The target is a DUF3958 family protein from Listeria fleischmannii.

Target sequence: MVTWQELHEEEREWVAKVENNEFVQWKIEEIKEEYADHFGRSLRFIQRLEEQFHGHHHPHIYHQAMEEMIHHSRDMVYDLEYMQENLKRENVRFRQELDDISHHKRIVSYQEERGSRL

Starting nanobody, numbered sequentially along the chain: QVQLVETGGGLVQAGGSLRLSCAASGSISSINRVGWFRQAPGKEREFVATIFTEIGSTYYADSVKGRFTISRDNGKNMVYLQMHSLKPEDTAIYYCAAARRPSSSSAEYYDYWGQGTQVTVSS

Computed backbone of the complex, before any changes:
């Protein structure tokens, strides 16, 4: 038989899961911003190296490096966005679980007030 | 339903410290997170810091990382913003804000707002 106190403790665990899910979403957005800034600086650095050695060096090395950086950047952003989508779906599930347990607490509370017939 | 009242603002010299307080009352058990925002004259309101009420995790704007600390008491009816190494660009009206459960998917969405407290940092 599940008591009100046991449901209350489970409710708090689900609240923590919702809060942690939202915190992780904030952190992923922060990572996306930091990555974009780092990528931009790195790309500009490679472009300046290409400009300094234009003419007599193998320019294909710098162009190939920039193309590889762009490709990996797109893969990283795609992975981060995929994680965000999963976290959003998880958030909906967690909120549903929280609603269900809050409802169960109310039922058990009424039953305990009326003299436990469960 | 939730009322938020900020205190602790004032005038302080650059390099100084100040602690802001946010007192929450009303239906506070429904609050998911509490945060601080600020608005300088002629500028848009900007995010400063937030704290999640159950897990206690904190998040800061880049402009204040390492200088500001958000915290709460165990009763979860007071939230503090400790400010160190204050700069003239920190001059603004500081607002306490709270988001209820379930919160929106936006990390910056807040349902309740205080009236604000002025912080002025002189050079």
């Amino acid at each position: 038989m599940v008591t009100w106190q046991e449901l209350h403790e489970e409710e708090r665990e689900w609240v923590a899961k919702v809060e942690n899910n939202e915190f992780v979403q904030w952190k992923i957005e922060e990572i996306k911003e930091e990555y974009a800034d780092h990528f931009g600086r790195s790309l500009r650095f490679i472009q300046r190296l290409e400009e300094q050695f234009h003419g007599h060096h193998h320019p294909h090395i710098y162009h190939q490096a920039m193309e590889e950086m762009i490709h990996h950047s797109r893969d990283m952003v795609y992975d981060l966005e995929y994680m965000q989508e999963n976290l959003k779906r998880e958030n909906v599930r967690f909120r549903q679980e929280l609603d269900d347990i809050s409802h169960h607490k109310r039922i058990v509370s009424y039953q305990e007030e009326r003299g436990s017939r469960l | 339903q939730v009322q938020l009242v900020e205190t602790g603002g004032g005038l302080v010299q650059a390099g100084g410290s100040l602690r802001l307080s946010c007192a929450a009352s009303g239906s506070i058990s429904s609050i998911n997170r509490v945060g601080w925002f600020r608005q300088a004259p002629g500028k848009e309101r900007e995010f400063v810091a937030t704290i999640f009420t159950e897990i206690g995790s904190t998040y800061y704007a880049d402009s204040v990382k390492g200088r500001f600390t958000i915290s709460r008491d165990n009763g979860k009816n007071m939230v503090y913003l400790q400010m160190h190494s204050l700069k003239p660009e920190d001059t603004a009206i500081y607002y306490c804000a709270a988001a209820r459960r379930p919160s929106s998917s936006s990390a910056e969405y807040y349902d309740y707002w205080g009236q604000g407290t002025q912080v002025t940092v002189s050079s």

All structures and binding outcomes here are predictions from modeled complexes, not measurements.

## Round 1

Adding Y59L/S105G to the binder should make binding tighter, and the pair becomes the reference. In CDR2, Y59 lies against the target's W26, K27 and E30. Leucine keeps W26 and K27 but trades charged E30 for F23, plausibly a better partner for a hydrophobic side chain. In CDR3, G105 only grazes the target's R95, where serine had no lasting contact.

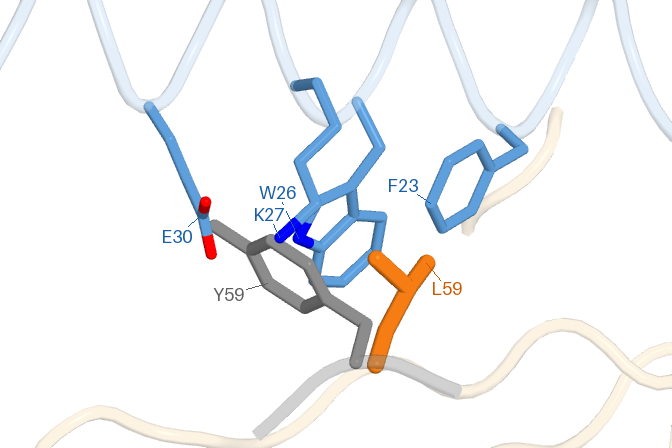
Y59L beside the target's F23, W26, K27 and E30, with the old side chain gray, the new one orange and target residues blue. In every panel, a dashed line is a polar contact in that particular model; a bond that most other predictions lack is treated as absent in the text.

## Round 2

Seemingly, the T53Q/I55H variant's predicted affinity is far lower than the reference's. In the reference, both CDR2 residues hydrogen-bond to the target's E19, I55 through its backbone, and I55 also rests on A16 and N20. The variant has no reliable pose. Larger polar replacements may not fit here, though neither is tested alone.

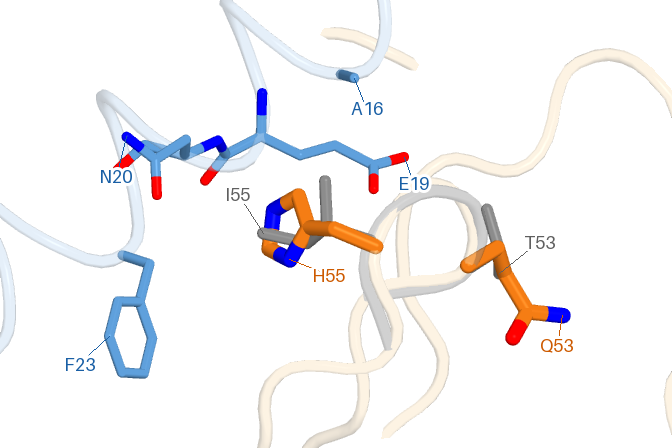
T53Q/I55H overlaid on the reference pose, near the target's A16, E19, N20 and F23.

## Round 3

In the models, P102L/A107V is predicted to strengthen binding, and both CDR3 mutations are carried forward. Leucine leaves proline's contact with the target's R95 for L98, while the binder's R101 takes over the backbone hydrogen bond to R95. V107 reaches the target's E22, Q25 and W26, which alanine did not engage. Added hydrophobic contact at either site could explain the gain.

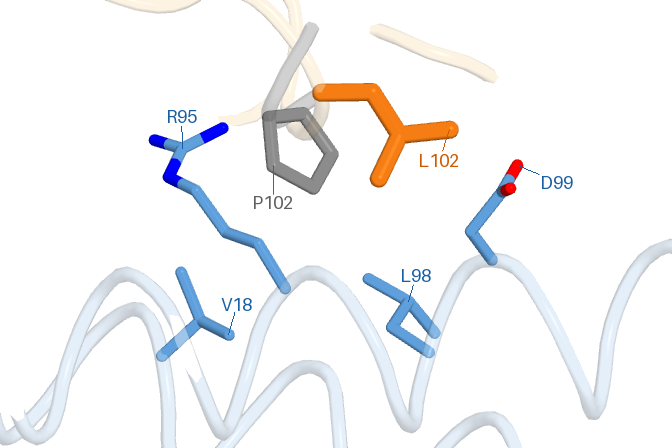
P102L with the target's V18, R95, L98 and D99.

## Round 4

Prediction places R33Y/Y110W below the reference. In CDR1, tyrosine still hydrogen-bonds to the target's E22 but cannot replace arginine's salt bridge. In CDR3, W110 loses tyrosine's faint contact with the target's W26. The binder's R101 also lets go of V15, R95 and L98, so the cost may extend beyond the lost charge pair.

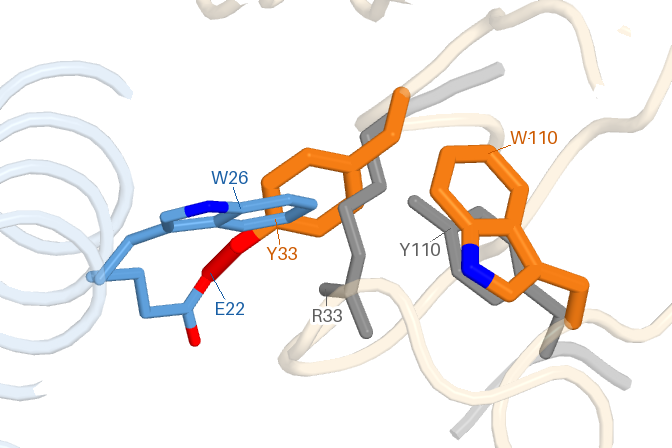
R33Y/Y110W with the target's E22 and W26.

## Round 5

Checked computationally, L102Y/V107L looks like a downgrade. Y102 leaves the target's L98 to lie against D99 and hydrogen-bond to the target's S102. L107 touches the same target residues as valine: E22, Q25 and W26. The lost leucine pairing is the more visible suspect, but extra bulk at 107 may also matter.

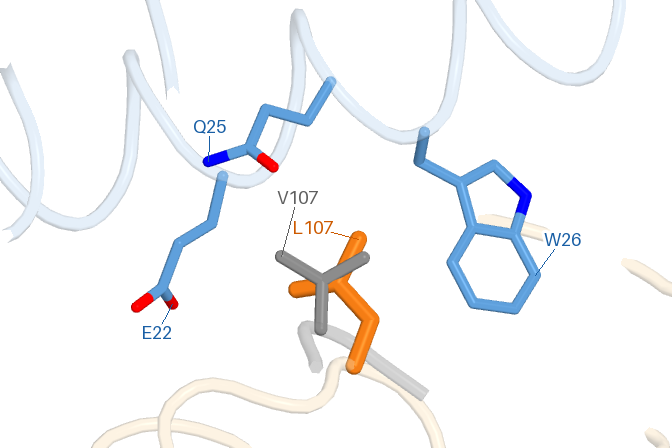
V107L with the target's E22, Q25 and W26.

## Round 6

Introducing F52H should make binding much weaker. In CDR2, F52 nestles among the target's E19, E22 and F23, and with histidine the model finds no convincing pose. This single change suggests that a smaller, more polar ring cannot replace phenylalanine's hydrophobic surface.

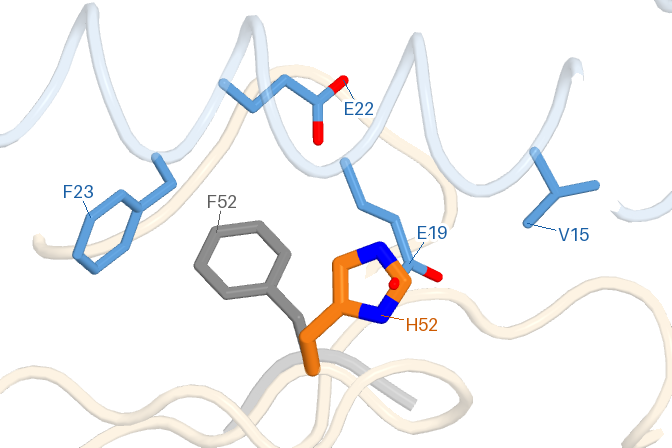
F52H overlaid on the reference pose, near the target's V15, E19, E22 and F23.

## Round 7

The N32Q variant's modeled affinity appears about the same as the reference's, and it is not kept. Both CDR1 amides touch the target's E19 and hydrogen-bond to E22, so the extra length seems tolerated. Losses elsewhere, including the hydrogen bond from the binder's T53 to E19, carry no evident net cost.

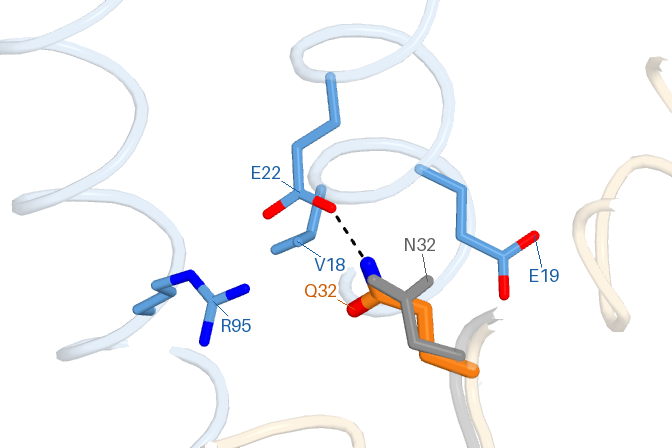
N32Q with the target's V18, E19, E22 and R95.

## Round 8

F52Y/L59Y is predicted to weaken binding. Y52 keeps phenylalanine's partners and adds hydrogen bonds to the target's E22 and W26. Y59 again trades the target's F23 for E30, and the binder's framework D62 comes near E30, a like charge. The new hydrogen bonds apparently fail to offset the other changes.

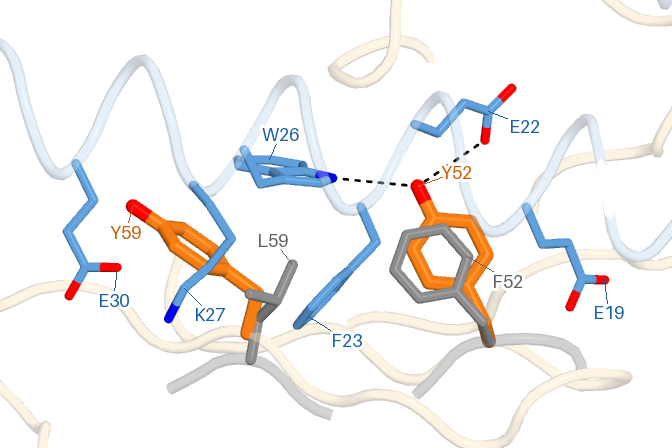
F52Y/L59Y with the target's E19, E22, F23, W26, K27 and E30.

## Round 9

The calculation ranks L59T/R101K far below the reference. T59 retains the target's F23 and W26 but loses K27. In CDR3, K101 keeps V15 and the backbone hydrogen bond to R95 but loses L98. The binder's D62 also nears the target's acidic E33. Smaller side chains may cover the surface less well, though these modest changes do not fully explain so large a drop.

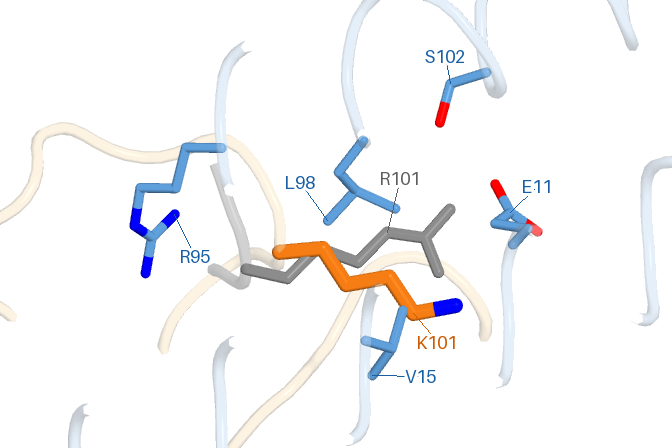
R101K with the target's E11, V15, R95, L98 and S102.

## Round 10

Modeled on its own, L59F looks like a step down. Like tyrosine, phenylalanine contacts the target's W26, K27 and E30 and misses F23, and the binder's D62 again approaches E30. With no hydroxyl involved, the ring's shape seems a poorer fit than leucine's branched chain.

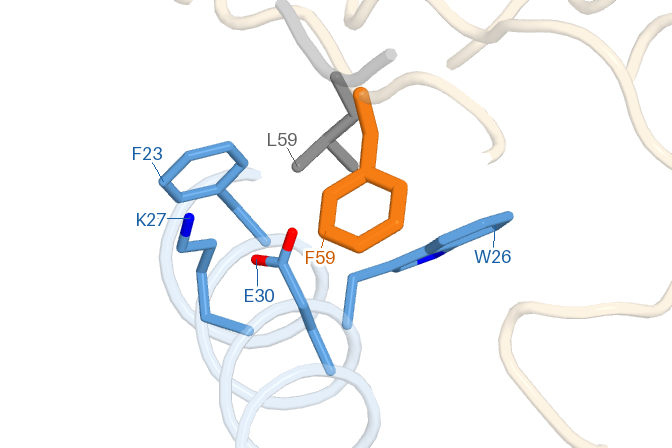
L59F with the target's F23, W26, K27 and E30.

## Round 11

Putting F52R/T53I into the binder should weaken binding sharply, and no dependable pose emerges. Arginine might seem suited to the target's E19 and E22, but it removes the ring that meets F23. Isoleucine lacks the hydroxyl with which threonine can bond to E19. Either loss could be responsible.

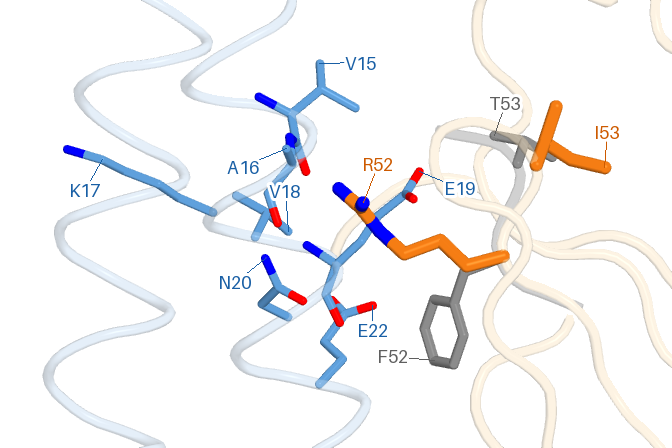
F52R/T53I overlaid on the reference pose, near the target's V15, A16, E19, N20 and E22.

## Round 12

The L59Y/V107E variant's computed affinity seems level with the reference's, so the reference stands. Y59 swaps the target's F23 for E30, and E107 touches only W26. The binder's R33 loses its salt bridge to E22, while R33, T50 and F52 gain contact with W26 and F47 loses it. This rearrangement may compensate, so a ring at 59 need not always bring a net penalty.

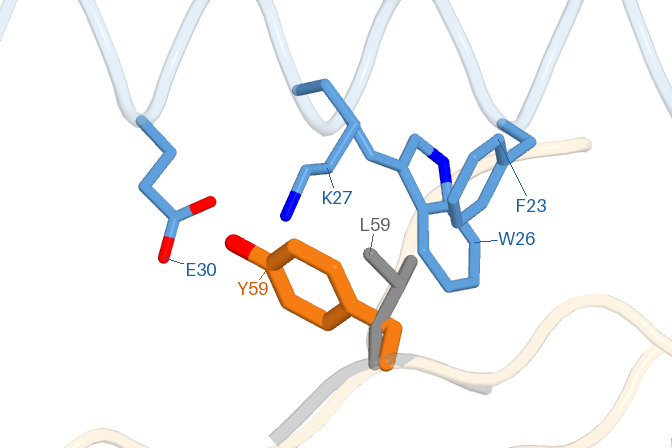
L59Y with the target's F23, W26, K27 and E30.

## Round 13

R33E/Y110H is predicted to weaken binding greatly, leaving no trustworthy pose. Glutamate puts a negative charge where arginine paired with the target's E22, whereas Y110 only brushed W26. Repulsion is the likelier cause, although the two mutations are not separated.

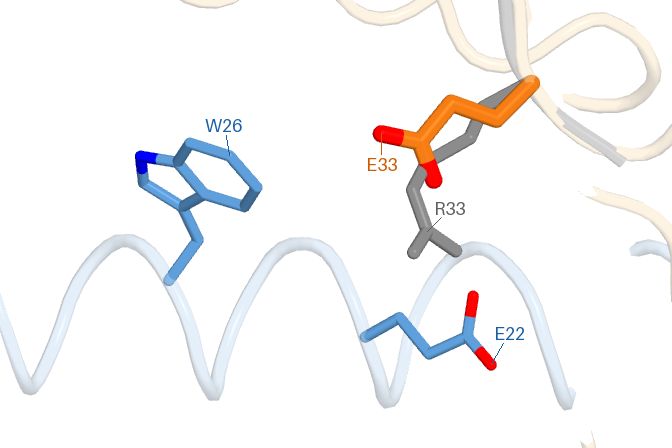
R33E overlaid on the reference pose, near the target's E22 and W26.

## Round 14

Modeling puts F52L/L102A far below the reference, with its placement on the target uncertain. Leucine removes the aromatic ring beside the target's E19, E22 and F23, and alanine is probably too short to reach L98. Staying hydrophobic seems insufficient when both side chains shrink.

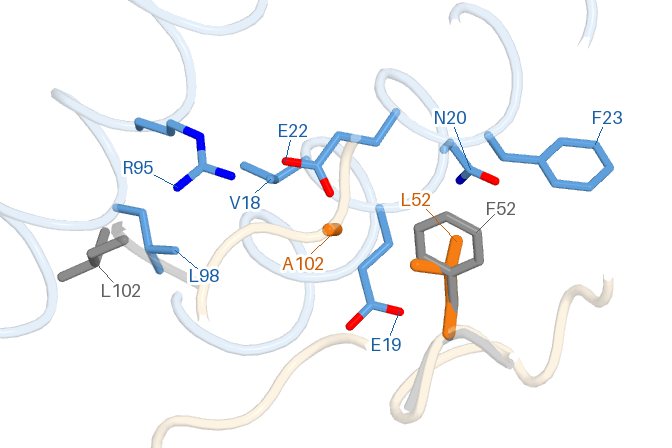
F52L/L102A overlaid on the reference pose, near the target's E19, E22, F23, R95 and L98.

## Round 15

Evaluated in silico, A99K looks like an upgrade and becomes the reference. This CDR3 alanine has no persistent target contact, but lysine forms a salt bridge to the target's E22, alongside the binder's R33. The binder's T50 and Y110 also settle against W26, while V107 leaves E22. Added positive charge beside the glutamate probably drives the gain.

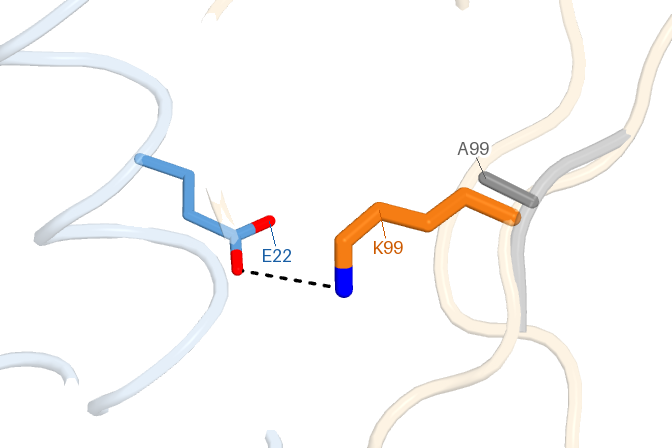
A99K with the target's E22.

## The resulting design

The best design carries Y59L/A99K/P102L/S105G/A107V. It is predicted to bind far better than the start, with a confidently modeled interface.

Final sequence: QVQLVETGGGLVQAGGSLRLSCAASGSISSINRVGWFRQAPGKEREFVATIFTEIGSTLYADSVKGRFTISRDNGKNMVYLQMHSLKPEDTAIYYCAAKRRLSSGSVEYYDYWGQGTQVTVSS

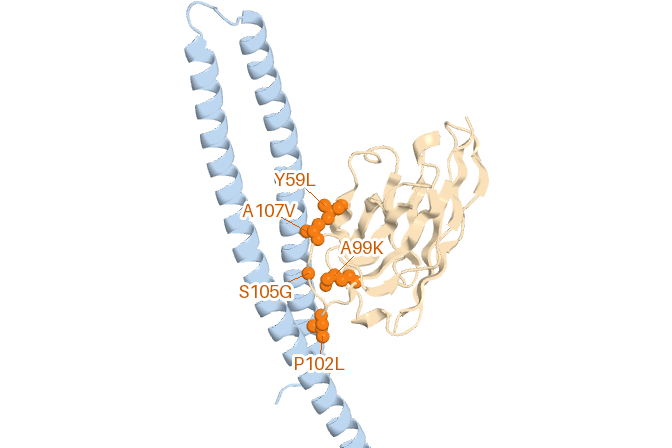
The final complex, with the target pale blue, the binder pale orange and the mutated side chains as orange spheres.

## What the target wants

The predictions favor positive charge and hydrogen bonding around the target's helical glutamates. E22 takes the binder's R33 and K99, plus an amide at 32. E19 takes T53 and the backbone of binder residues 54 and 55. The binder's E54 pairs with R12, and its R101 with E11.

They also favor closely fitted hydrophobic side chains: the binder's F52 against F23, L59 across F23, W26 and K27, and L102 against L98. The target's W26 is surrounded further by the binder's F47, T50, V107 and Y110. Support for L102 and V107 comes only from paired mutations.

The models argue against replacing the binder's F52, especially with histidine, and against phenylalanine at 59. Paired changes also warn against an acid at 33, larger residues at 53 and 55, and shrinking 59, 101 or 102. Extra hydrogen bonds do not guarantee a predicted gain.